The starting design was an antibody Fv directed at a tail protein known from metagenomes.

Target: MADELRIGVTMSFEKGGAKARRAEHIEVDVTGDAFNHDVQSVGTTEEQLAQGADLGTPGYCFLKNMDSTNYVEVGSTTGVYDIKLLAGEVALYRHNSATIYAKANTAACLVEYFLIEA

Starting design: VH: EVQLVQSGAEVKKPGASVKVSCKASGYDLKTDSYHWVRQAPGQGLEWIGGILVIADSRKYRQKFQGRVTMTADTSTSTVYMELSSLRSEDTAVYYCARRPLGRPPKDGPLGLNVWGQGTLVTVSS VL: DVQVTQSPSSLSASVGDRVTITCRSSQSIKNSFNRNQLSWYLHKPGKAPQLLIYEADKRASGVPDRFSGSGSGTDFTLTISSLQPEDFATYYCMQYSNQRWTFGQGTKVEIK

Modelled complex:
């Protein structure tokens, strides 16, 4: 099947009389058929987000830091974090490795993650 | 002590729907997932699906996709399963069960460690 | 779907016997942490199922130590080291390695 994954995003910004807005809807062909939609308590020591037995390589992923105060850093390589999610923030992107690493700053954060196999 | 208390037995005709409730007394629904499992007469246990309440996420066995809906009401600490287009083979005892969040990577989530008492649903023509 | 097959379908045993039940999955059920996503349950007529073992070899809280689980990948075993009168029941394994979970067909243990 084509277009198995549908993504809609909108980002709007207004400050000081200036406006910017971008909305996009994309439909993505997905080669694999596995997914995970789970929540993990990510601690202050780096850990991998758990993947099910049938999910080989993550493709698109949605991440949400559900904590009200602390932040989570996320990356594709141990010790290297390109994504930072403050309290309540989200990311939606295609992950570029077999493993998602995450680390909370001061105390554990609940992290929602929705992974689609590449 | 955590208890799951389910709604009472139901008798339904083919083609009808049933909605079974499962009240989780004594704790917060947020971090755990809640699952529904049934046993038809003379049959084994069958997983129907589950809901992860905090993420509003649902997973169903393929054979039930399209006729089952799982919902939660956090204000009453209750999860629900609605099964539509009932057939005689849907006659079964329906259980709800709780799976608490583990602490990966050290410990995974626990299994289905708390179960409701079961709800008999009878579908007869 | 991942298929899960139990053996035997039923058995008869005496109090004090060692009982072994096997569970095989159609594919590996290890997650990305290399942990086996398999649980064992006990089910008696008229009662709710009871969790015995999770992650193939971890006993749930309150479960007697005569119950043990072992195995990895696709082949798993539940062992009851010394069968007690309260252990007659049907035993189920369940895989939870993916988005759709699967019970084995069950093994009925009858006390002679």
């Amino acid at each position: 099947m084509a277009d198995e994954l549908r993504i809609g995003v909108t980002m709007s910004f207004e400050k000081g009389g200036a406006k910017a807005r971008r909305a996009e809807h994309i439909e993505v062909d997905v080669t694999g058929d596995a997914f995970n939609h789970d929540v993990q308590s990510v601690g202050t020591t780096e850990e991998q987000l758990a993947q099910g037995a049938d999910l080989g390589t993550p493709g698109y992923c949605f991440l949400k830091n559900m904590d009200s105060t602390n932040y989570v850093e996320v990356g594709s390589t141990t010790g290297v974090y390109d994504i930072k999610l403050l309290a309540g923030e989200v990311a939606l992107y295609r992950h570029n490795s077999a493993t998602i690493y995450a680390k909370a700053n001061t105390a554990a954060c609940l992290v929602e993650y929705f992974l689609i196999e590449a | 002590e955590v208890q799951l208390v389910q709604s009472g037995a139901e008798v339904k005709k083919p083609g009808a729907s049933v909605k079974v409730s499962c009240k989780a007394s004594g704790y917060d629904l947020k971090t755990d997932s809640y699952h529904w499992v049934r046993q038809a007469p003379g049959q084994g246990l069958e997983w129907i699906g589950g809901i992860l309440v905090i993420a509003d996420s649902r997973k169903y066995r393929q054979k039930f996709q399209g006729r089952v809906t799982m919902t939660a009401d956090t204000s009453t600490s209750t999860v629900y399963m609605e099964l539509s287009s009932l057939r005689s083979e849907d006659t079964a005892v329906y259980y709800c069960a709780r799976r608490p969040l583990g602490r990966p990577p050290k410990d995974g989530p626990l299994g289905l460690n708390v179960w409701g008492q079961g709800t008999l649903v009878t579908v007869s023509s | 779907d991942v298929q899960v097959t139990q053996s035997p379908s039923s058995l008869s045993a005496s109090v004090g016997d060692r009982v072994t039940i096997t569970c095989r999955s159609s594919q590996s059920i290890k997650n990305s942490f290399n942990r086996n996503q398999l649980s064992w349950y006990l089910h008696k007529p008229g009662k709710a199922p009871q969790l015995l073992i999770y992650e193939a070899d971890k006993r749930a809280s309150g479960v007697p130590d005569r119950f043990s689980g072992s195995g990895s990948g696709t082949d798993f075993t539940l062992t009851i080291s010394s069968l007690q009168p309260e252990d007659f029941a049907t035993y189920y394994c369940m895989q939870y390695s993916n988005q759709r979970w699967t019970f084995g067909q069950g093994t009925k243990v009858e006390i002679k």

All structures were computed, and each effect on binding was inferred from a modelled interface rather than measured. Numbering is sequential along each chain, with binder residues marked VH or VL.

CDR-H2 lay against the target's strands. VH L52 packed against target D38 and V39, VH I54 against V39 and M66, and VH A55 against E112, while VH K59 formed a salt bridge with D38. CDR-H3 reached target Q40 and E47. CDR-L1 and CDR-L3 met the target loop spanning Q48 to A53, and VL Q99 rested on target F35.

## Mutant 1

VH I54W with VL I29F/K30F was predicted to lower affinity sharply relative to the start. VH I54 had covered target V39 and M66, whereas both VL residues only grazed target A53. The mutant could not be placed reliably, so crowding by the new aromatic rings remained only a possible explanation.

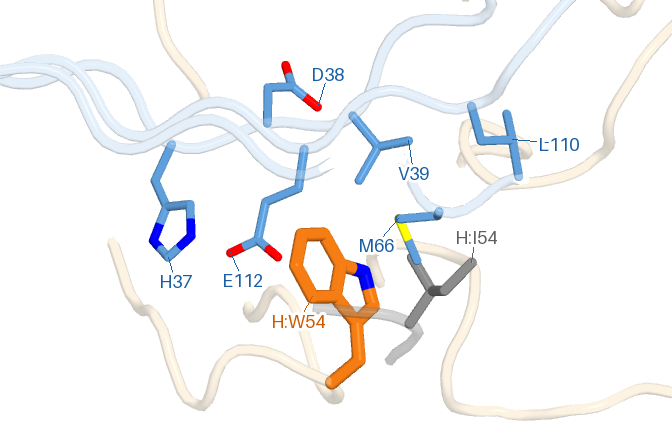
VH I54W is shown with the old side chain gray, the new one orange, and target residues including V39 and M66 blue. Each close-up shows one of several predicted models, with close polar atoms joined by dashes; the text follows the consensus of the predictions, so the two can differ.

## Mutant 2

For VH V53P/P104T/D107V with VL Q99N, predicted affinity was greatly diminished versus the start. VH P104 had lain against target Q40 and VL Q99 against target F35, while the other edited residues had no stable partner. No dependable binding mode emerged to show which edit mattered.

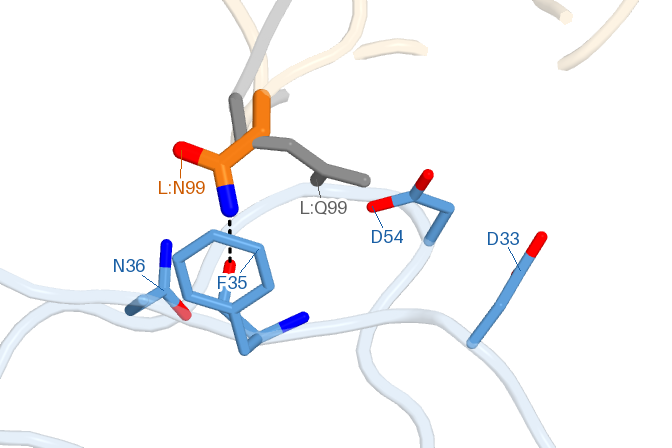
VL Q99N is shown with target D33, F35, N36 and D54.

## Mutant 3

The main point about VH R103H/P105H with VL S32N/S97Y was that it greatly weakened the modelled interaction. VL S32 and S97 had hydrogen-bonded to the backbone of target Q51 and A53, respectively. VH P105 had touched target E47, and VH R103 had skimmed S41. Larger side chains may have hindered the close approach to the loop, but the mutant's position was uncertain.

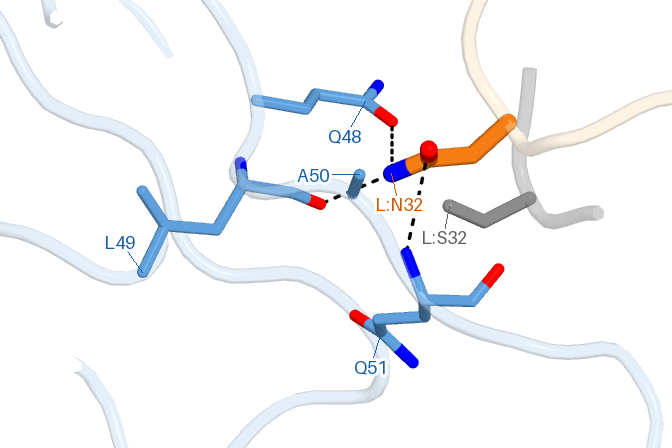
VL S32N is shown beside target Q48 to Q51.

## Mutant 4

Swapping in VH S57F/P104T and VL N31G/Q99N gave a much weaker predicted binder. Phenylalanine could not supply the hydrogen bond from VH S57 to target H37, and the other edits changed residues near target Q40, Q51 and F35. Without a credible complex, the cause stayed unresolved.

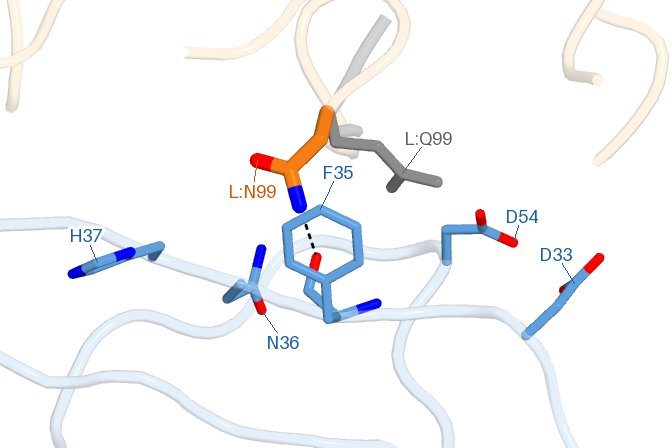
VL Q99N is shown with target residues including F35, N36 and H37.

## Mutant 5

Carrying VH S57V/L101F and VL N98S, the binder was expected to attach more firmly than the start. VH L101 had only brushed target V39, S41 and L110, but phenylalanine packed against V39 and L110. Its broad ring plausibly covered this hydrophobic patch better, although the edit was not tested alone. VH V57 still touched target H37 without serine's hydrogen bond, and VL residue 98 stayed at the fringe of target D54. All three edits were carried forward.

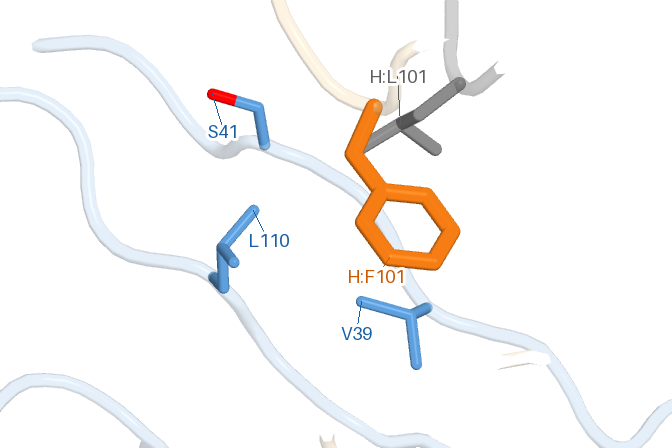
VH L101F is shown with target V39, S41 and L110.

## Mutant 6

VH A55I/D107G/L110F with VL F33N was computed to enhance affinity over mutant 5. Where VH A55 had reached only target E112, isoleucine also met H37, V39 and M66, apparently filling unused space. VL F33 had leaned on target Q48 and A50, whereas asparagine's amide hydrogen-bonded to Q48 and the L49 backbone. VH residues 107 and 110 made no lasting contact before or after.

Elsewhere, the salt bridge to target D38 passed from VH K59 to VH R99. VH F101 gained a backbone hydrogen bond with target S41, and VL N31 bonded to the target Q51 backbone, while VH L52 and V57 lost their packing against target V39 and H37, respectively. No single edit could be credited. All four were kept, making this the best design so far.

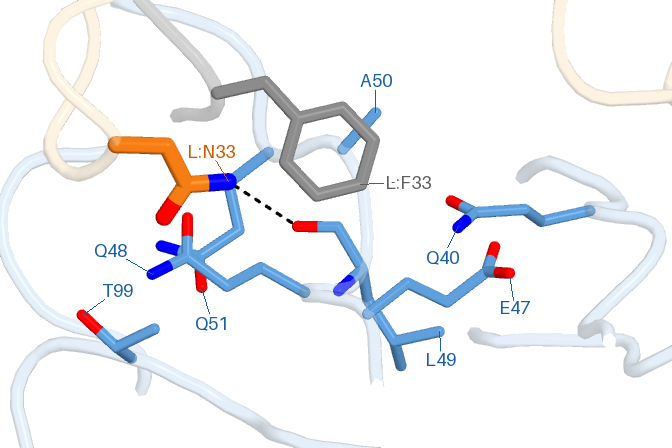
VL F33N is shown with target residues including Q48, L49 and A50.

## Mutant 7

For VH I55W/K59N/F101T/G102Q, predicted affinity fell far below that of mutant 6. VH K59 had bonded to the target H37 backbone, and VH G102 had grazed S41. Around target V39, tryptophan was perhaps too large to replace VH I55 and threonine too small to replace VH F101, but no reliable complex confirmed this.

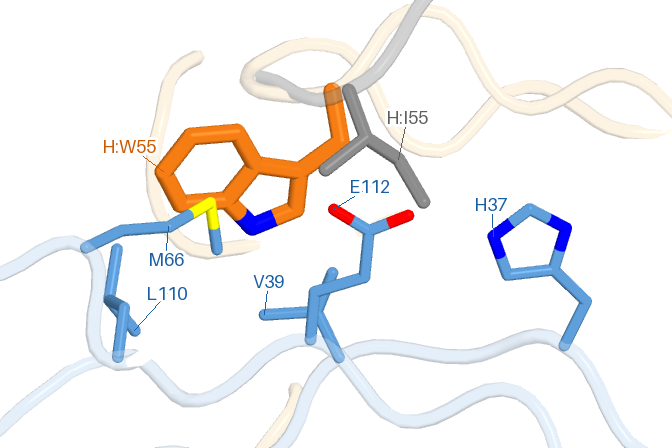
VH I55W is laid onto the earlier design's pose beside target H37, V39, M66, L110 and E112.

## Mutant 8

The predicted effect of VH G107V with VL N31G/Q37Y was to weaken the interaction. Glycine removed the hydrogen bond from VL N31 to the target Q51 backbone. VL Q37 had bonded to the backbones of target Q51 and A53, and tyrosine kept only the Q51 bond. VL S97 and S98 also lost their hold on target D54. New packing, including VH V107 against target E47, apparently did not offset the thinner polar network.

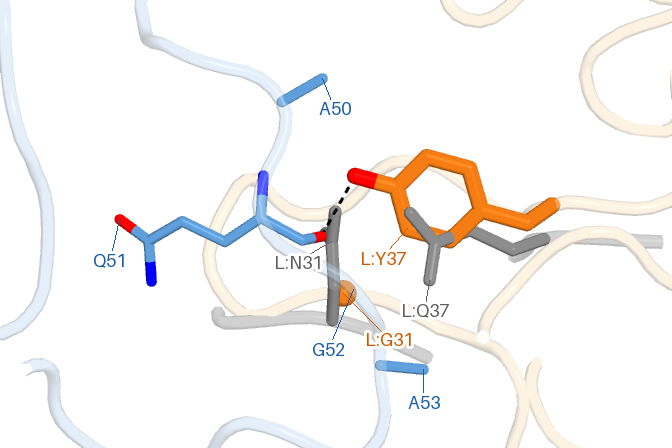
VL N31G/Q37Y is shown along target A50 to A53.

## Mutant 9

With VH I55K and VL N33H/S97Q swapped in, predicted binding ended up far weaker than in the best design so far. Lysine brought a charge to a position facing target V39 and M66, which may have been costly to bury. The VL edits replaced hydrogen-bond partners of target Q48, L49, A53 and D54. The mutant's placement was too uncertain to separate these effects.

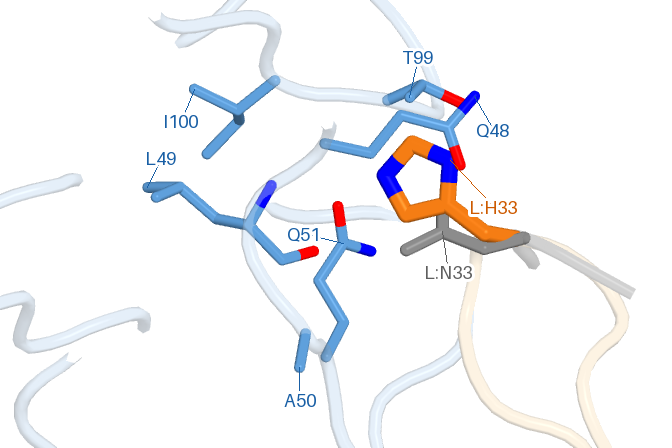
VL N33H is laid onto the earlier design's pose near target residues including Q48 and L49.

## Mutant 10

Bearing VH L52I/F101L and VL N31G/Q37Y, the binder was expected to attach far less firmly. Back at VH 101, leucine kept target V39 but lost Q40, L110 and the backbone bond with S41, supporting a role for the ring. The VL edits again cost hydrogen bonds to target Q51 and A53, and bonds to L49 and D54 also disappeared. VH I52 added packing against target V39, and VL Q99 a bond to N36, without rescuing the mutant.

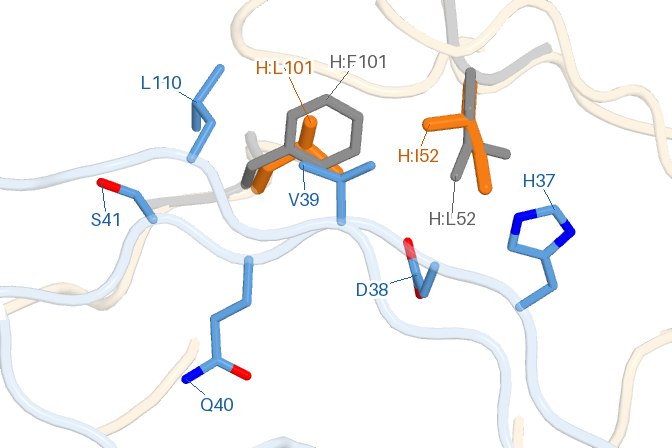
VH L52I/F101L is shown with target H37 to S41 and L110.

## Mutant 11

VH L52N/I55H/R103N with VL Q37T was predicted to be strongly affinity-lowering. Polar side chains replaced the aliphatic ones covering target H37 to V39, and shorter ones replaced VH R103, against target E47, and VL Q37, on the Q51 loop. Poorer packing was a reasonable guess, but no trustworthy arrangement was found.

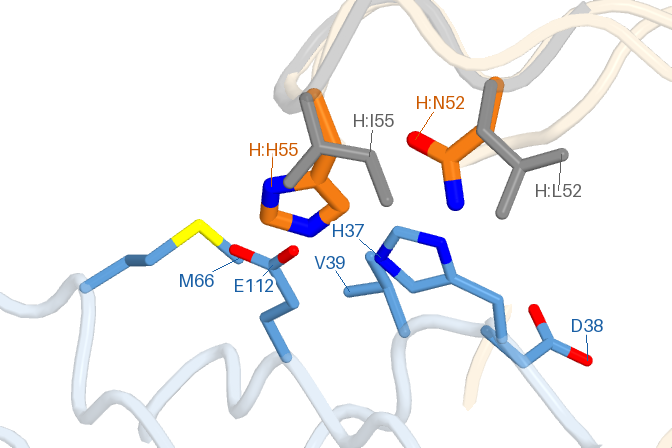
VH L52N/I55H is laid onto the earlier design's pose with target H37, D38, V39, M66 and E112.

## Mutant 12

For VH I54G/K59H with VL S28L/N31T, computed affinity was diminished versus the best design so far. Glycine gave up the packing of VH I54 against target V39 and M66, and VL T31 lacked asparagine's bond to the target Q51 backbone. VH F101 also lost its bond with target S41. These losses seemed the likelier causes, since VH H59 kept the bond to target H37 and VL residue 28 remained peripheral.

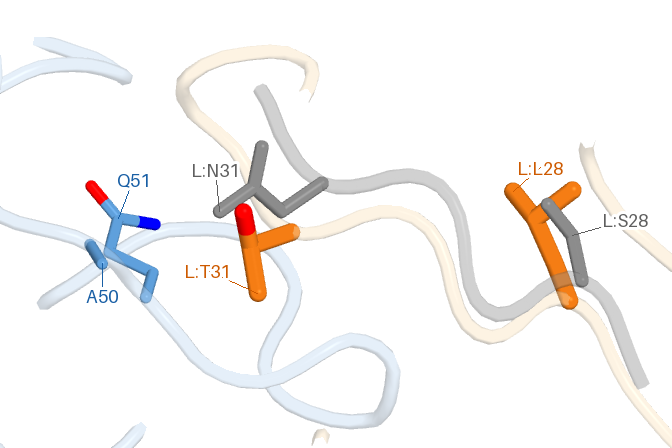
VL S28L/N31T is shown with target A50 and Q51, with the old binder laid onto the new pose.

## Mutant 13

The thing to note about VH V57E/R103L with VL K30F/Q99W was that it weakened the modelled interaction. VL Q99 had hydrogen-bonded to the backbones of target F35 and H37, a task suited to an amide that both donates and accepts. Tryptophan made no persistent contact, and neither did VH L103 or VL F30. VH E57 settled against target H37, but contacts with target E47 and D54 were lost.

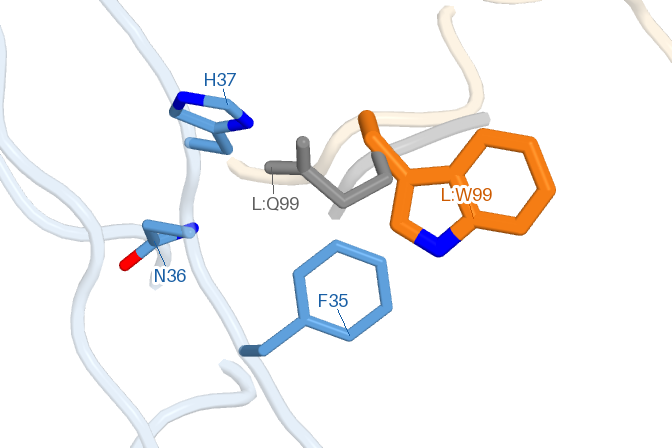
VL Q99W is shown with target F35, N36 and H37.

## Mutant 14

Introducing VL N31I/S98K/Q99W produced a far weaker predicted binder. The Fv shifted, with VL I31 against target A50, VL K98 against A53 and D54, and VL W99 against F35 and H37. However, the hydrogen bonds from VL N31, VL Q99 and VH K59 to the target backbone were gone. Packing appeared to be a poor substitute for them.

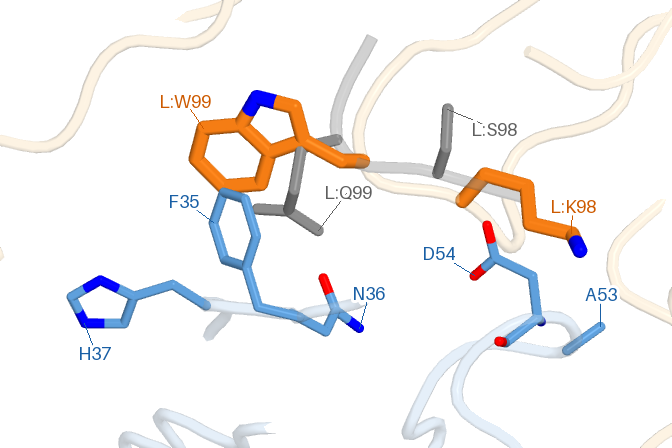
VL S98K/Q99W is shown with target F35 to H37, A53 and D54.

## Mutant 15

Carrying VH I55L and VL S32Q/N33D/S98N, the binder was expected to attach about as firmly as mutant 6. VH L55 met the same target residues as isoleucine, and VL N98 still lay against target D54. VL Q32 and D33 touched target Q51 and Q48, respectively, without their predecessors' hydrogen bonds, while VL Q27 gained a bond to target D54. The lost bonds were presumably dispensable or compensated. These edits were not kept.

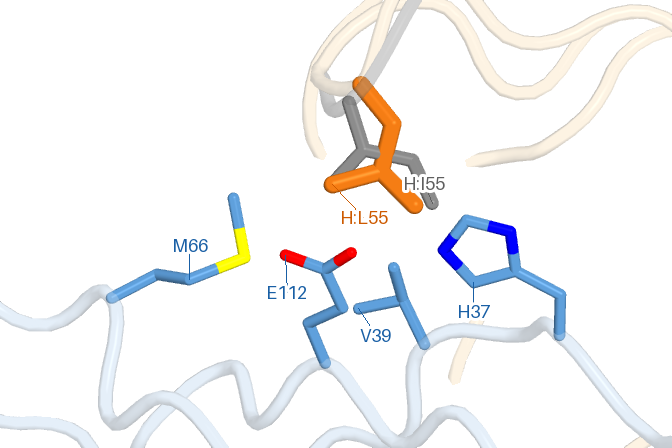
VH I55L is shown with target H37, V39, M66 and E112.

## Mutant 16

VH R103L with VL N31I/S32L/Q37T was computed to lower affinity. VL I31 packed along target A50, G52 and A53, and VL L32 against A98 and T99, but neither side chain could hydrogen-bond. VL T37 and VH L103 lost steady contact altogether. Despite a new backbone bond from VH G107 to target E47, the loop again seemed to favor polar partners with enough reach.

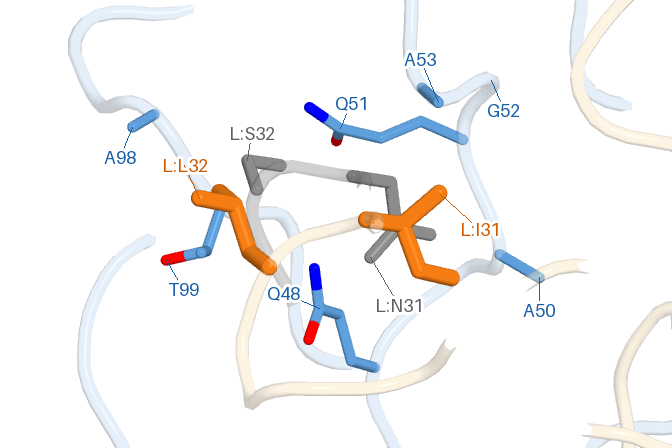
VL N31I/S32L is shown with target residues including A50 to A53, A98 and T99.

## Mutant 17

For VH G102S with VL Q37Y/Q99N, predicted affinity was reduced versus the best design so far. VL N99 still touched target F35 but made no backbone bonds, suggesting that the shorter amide could not reach. VL Y37 traded bonds to target Q51 and A53 for packing against A50. VH S102 only grazed target S41, as glycine had, and the neighboring VH F101 lost its bond there.

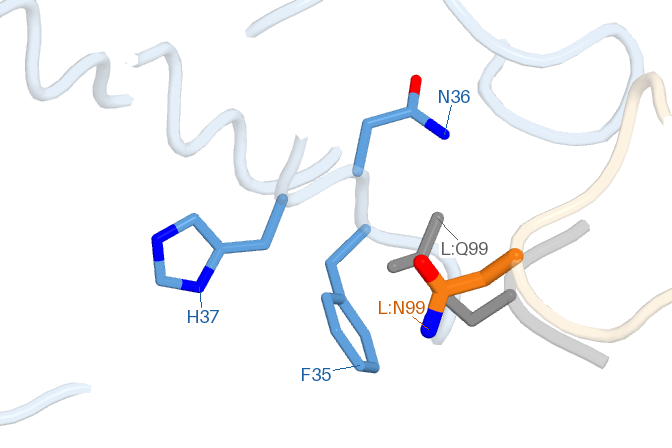
VL Q99N is shown with target F35, N36 and H37.

## The final design

Mutant 6 was the best overall, with a confidently modelled interface and far better predicted binding than the start. It carried VH A55I/S57V/L101F/D107G/L110F and VL F33N/N98S.

Final design: VH: EVQLVQSGAEVKKPGASVKVSCKASGYDLKTDSYHWVRQAPGQGLEWIGGILVIIDVRKYRQKFQGRVTMTADTSTSTVYMELSSLRSEDTAVYYCARRPFGRPPKGGPFGLNVWGQGTLVTVSS VL: DVQVTQSPSSLSASVGDRVTITCRSSQSIKNSNNRNQLSWYLHKPGKAPQLLIYEADKRASGVPDRFSGSGSGTDFTLTISSLQPEDFATYYCMQYSSQRWTFGQGTKVEIK

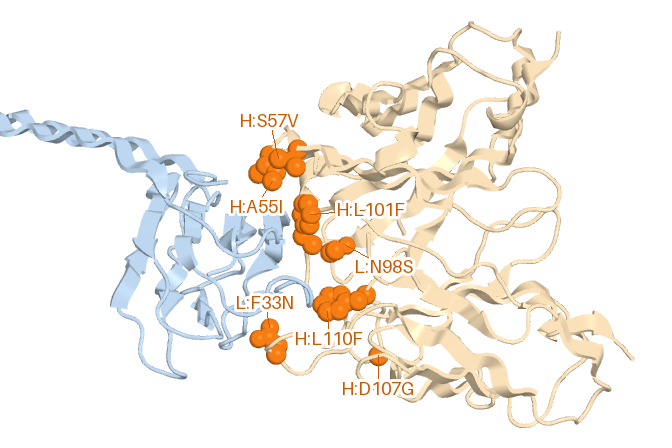
The final complex is shown with the target pale blue, the binder pale orange, and side chains that differ from the start as orange spheres.

Because edits always came in groups, the preferences at each position were inferences. Over the target patch of V39, M66 and L110, the predictions favored well-sized hydrophobic side chains: isoleucine at VH 54, isoleucine or leucine at VH 55, and phenylalanine at VH 101. Beside that patch, VH R99 paired with target D38, and VH K59 bonded to the H37 backbone.

Along the target's exposed backbone, they favored amides of suitable length: VL N31 and Q37 for target Q51 to A53, and VL Q99 for target F35 to H37. VL S97 added backbone pairing with target A53 and D54, while VL 32, 33 and 98 tolerated some polar alternatives.

The predictions disfavored designs with tryptophan or glycine at VH 54, bulky or polar residues at VH 55, smaller residues at VH 101, or any tested replacement of VL N31, Q37 or Q99.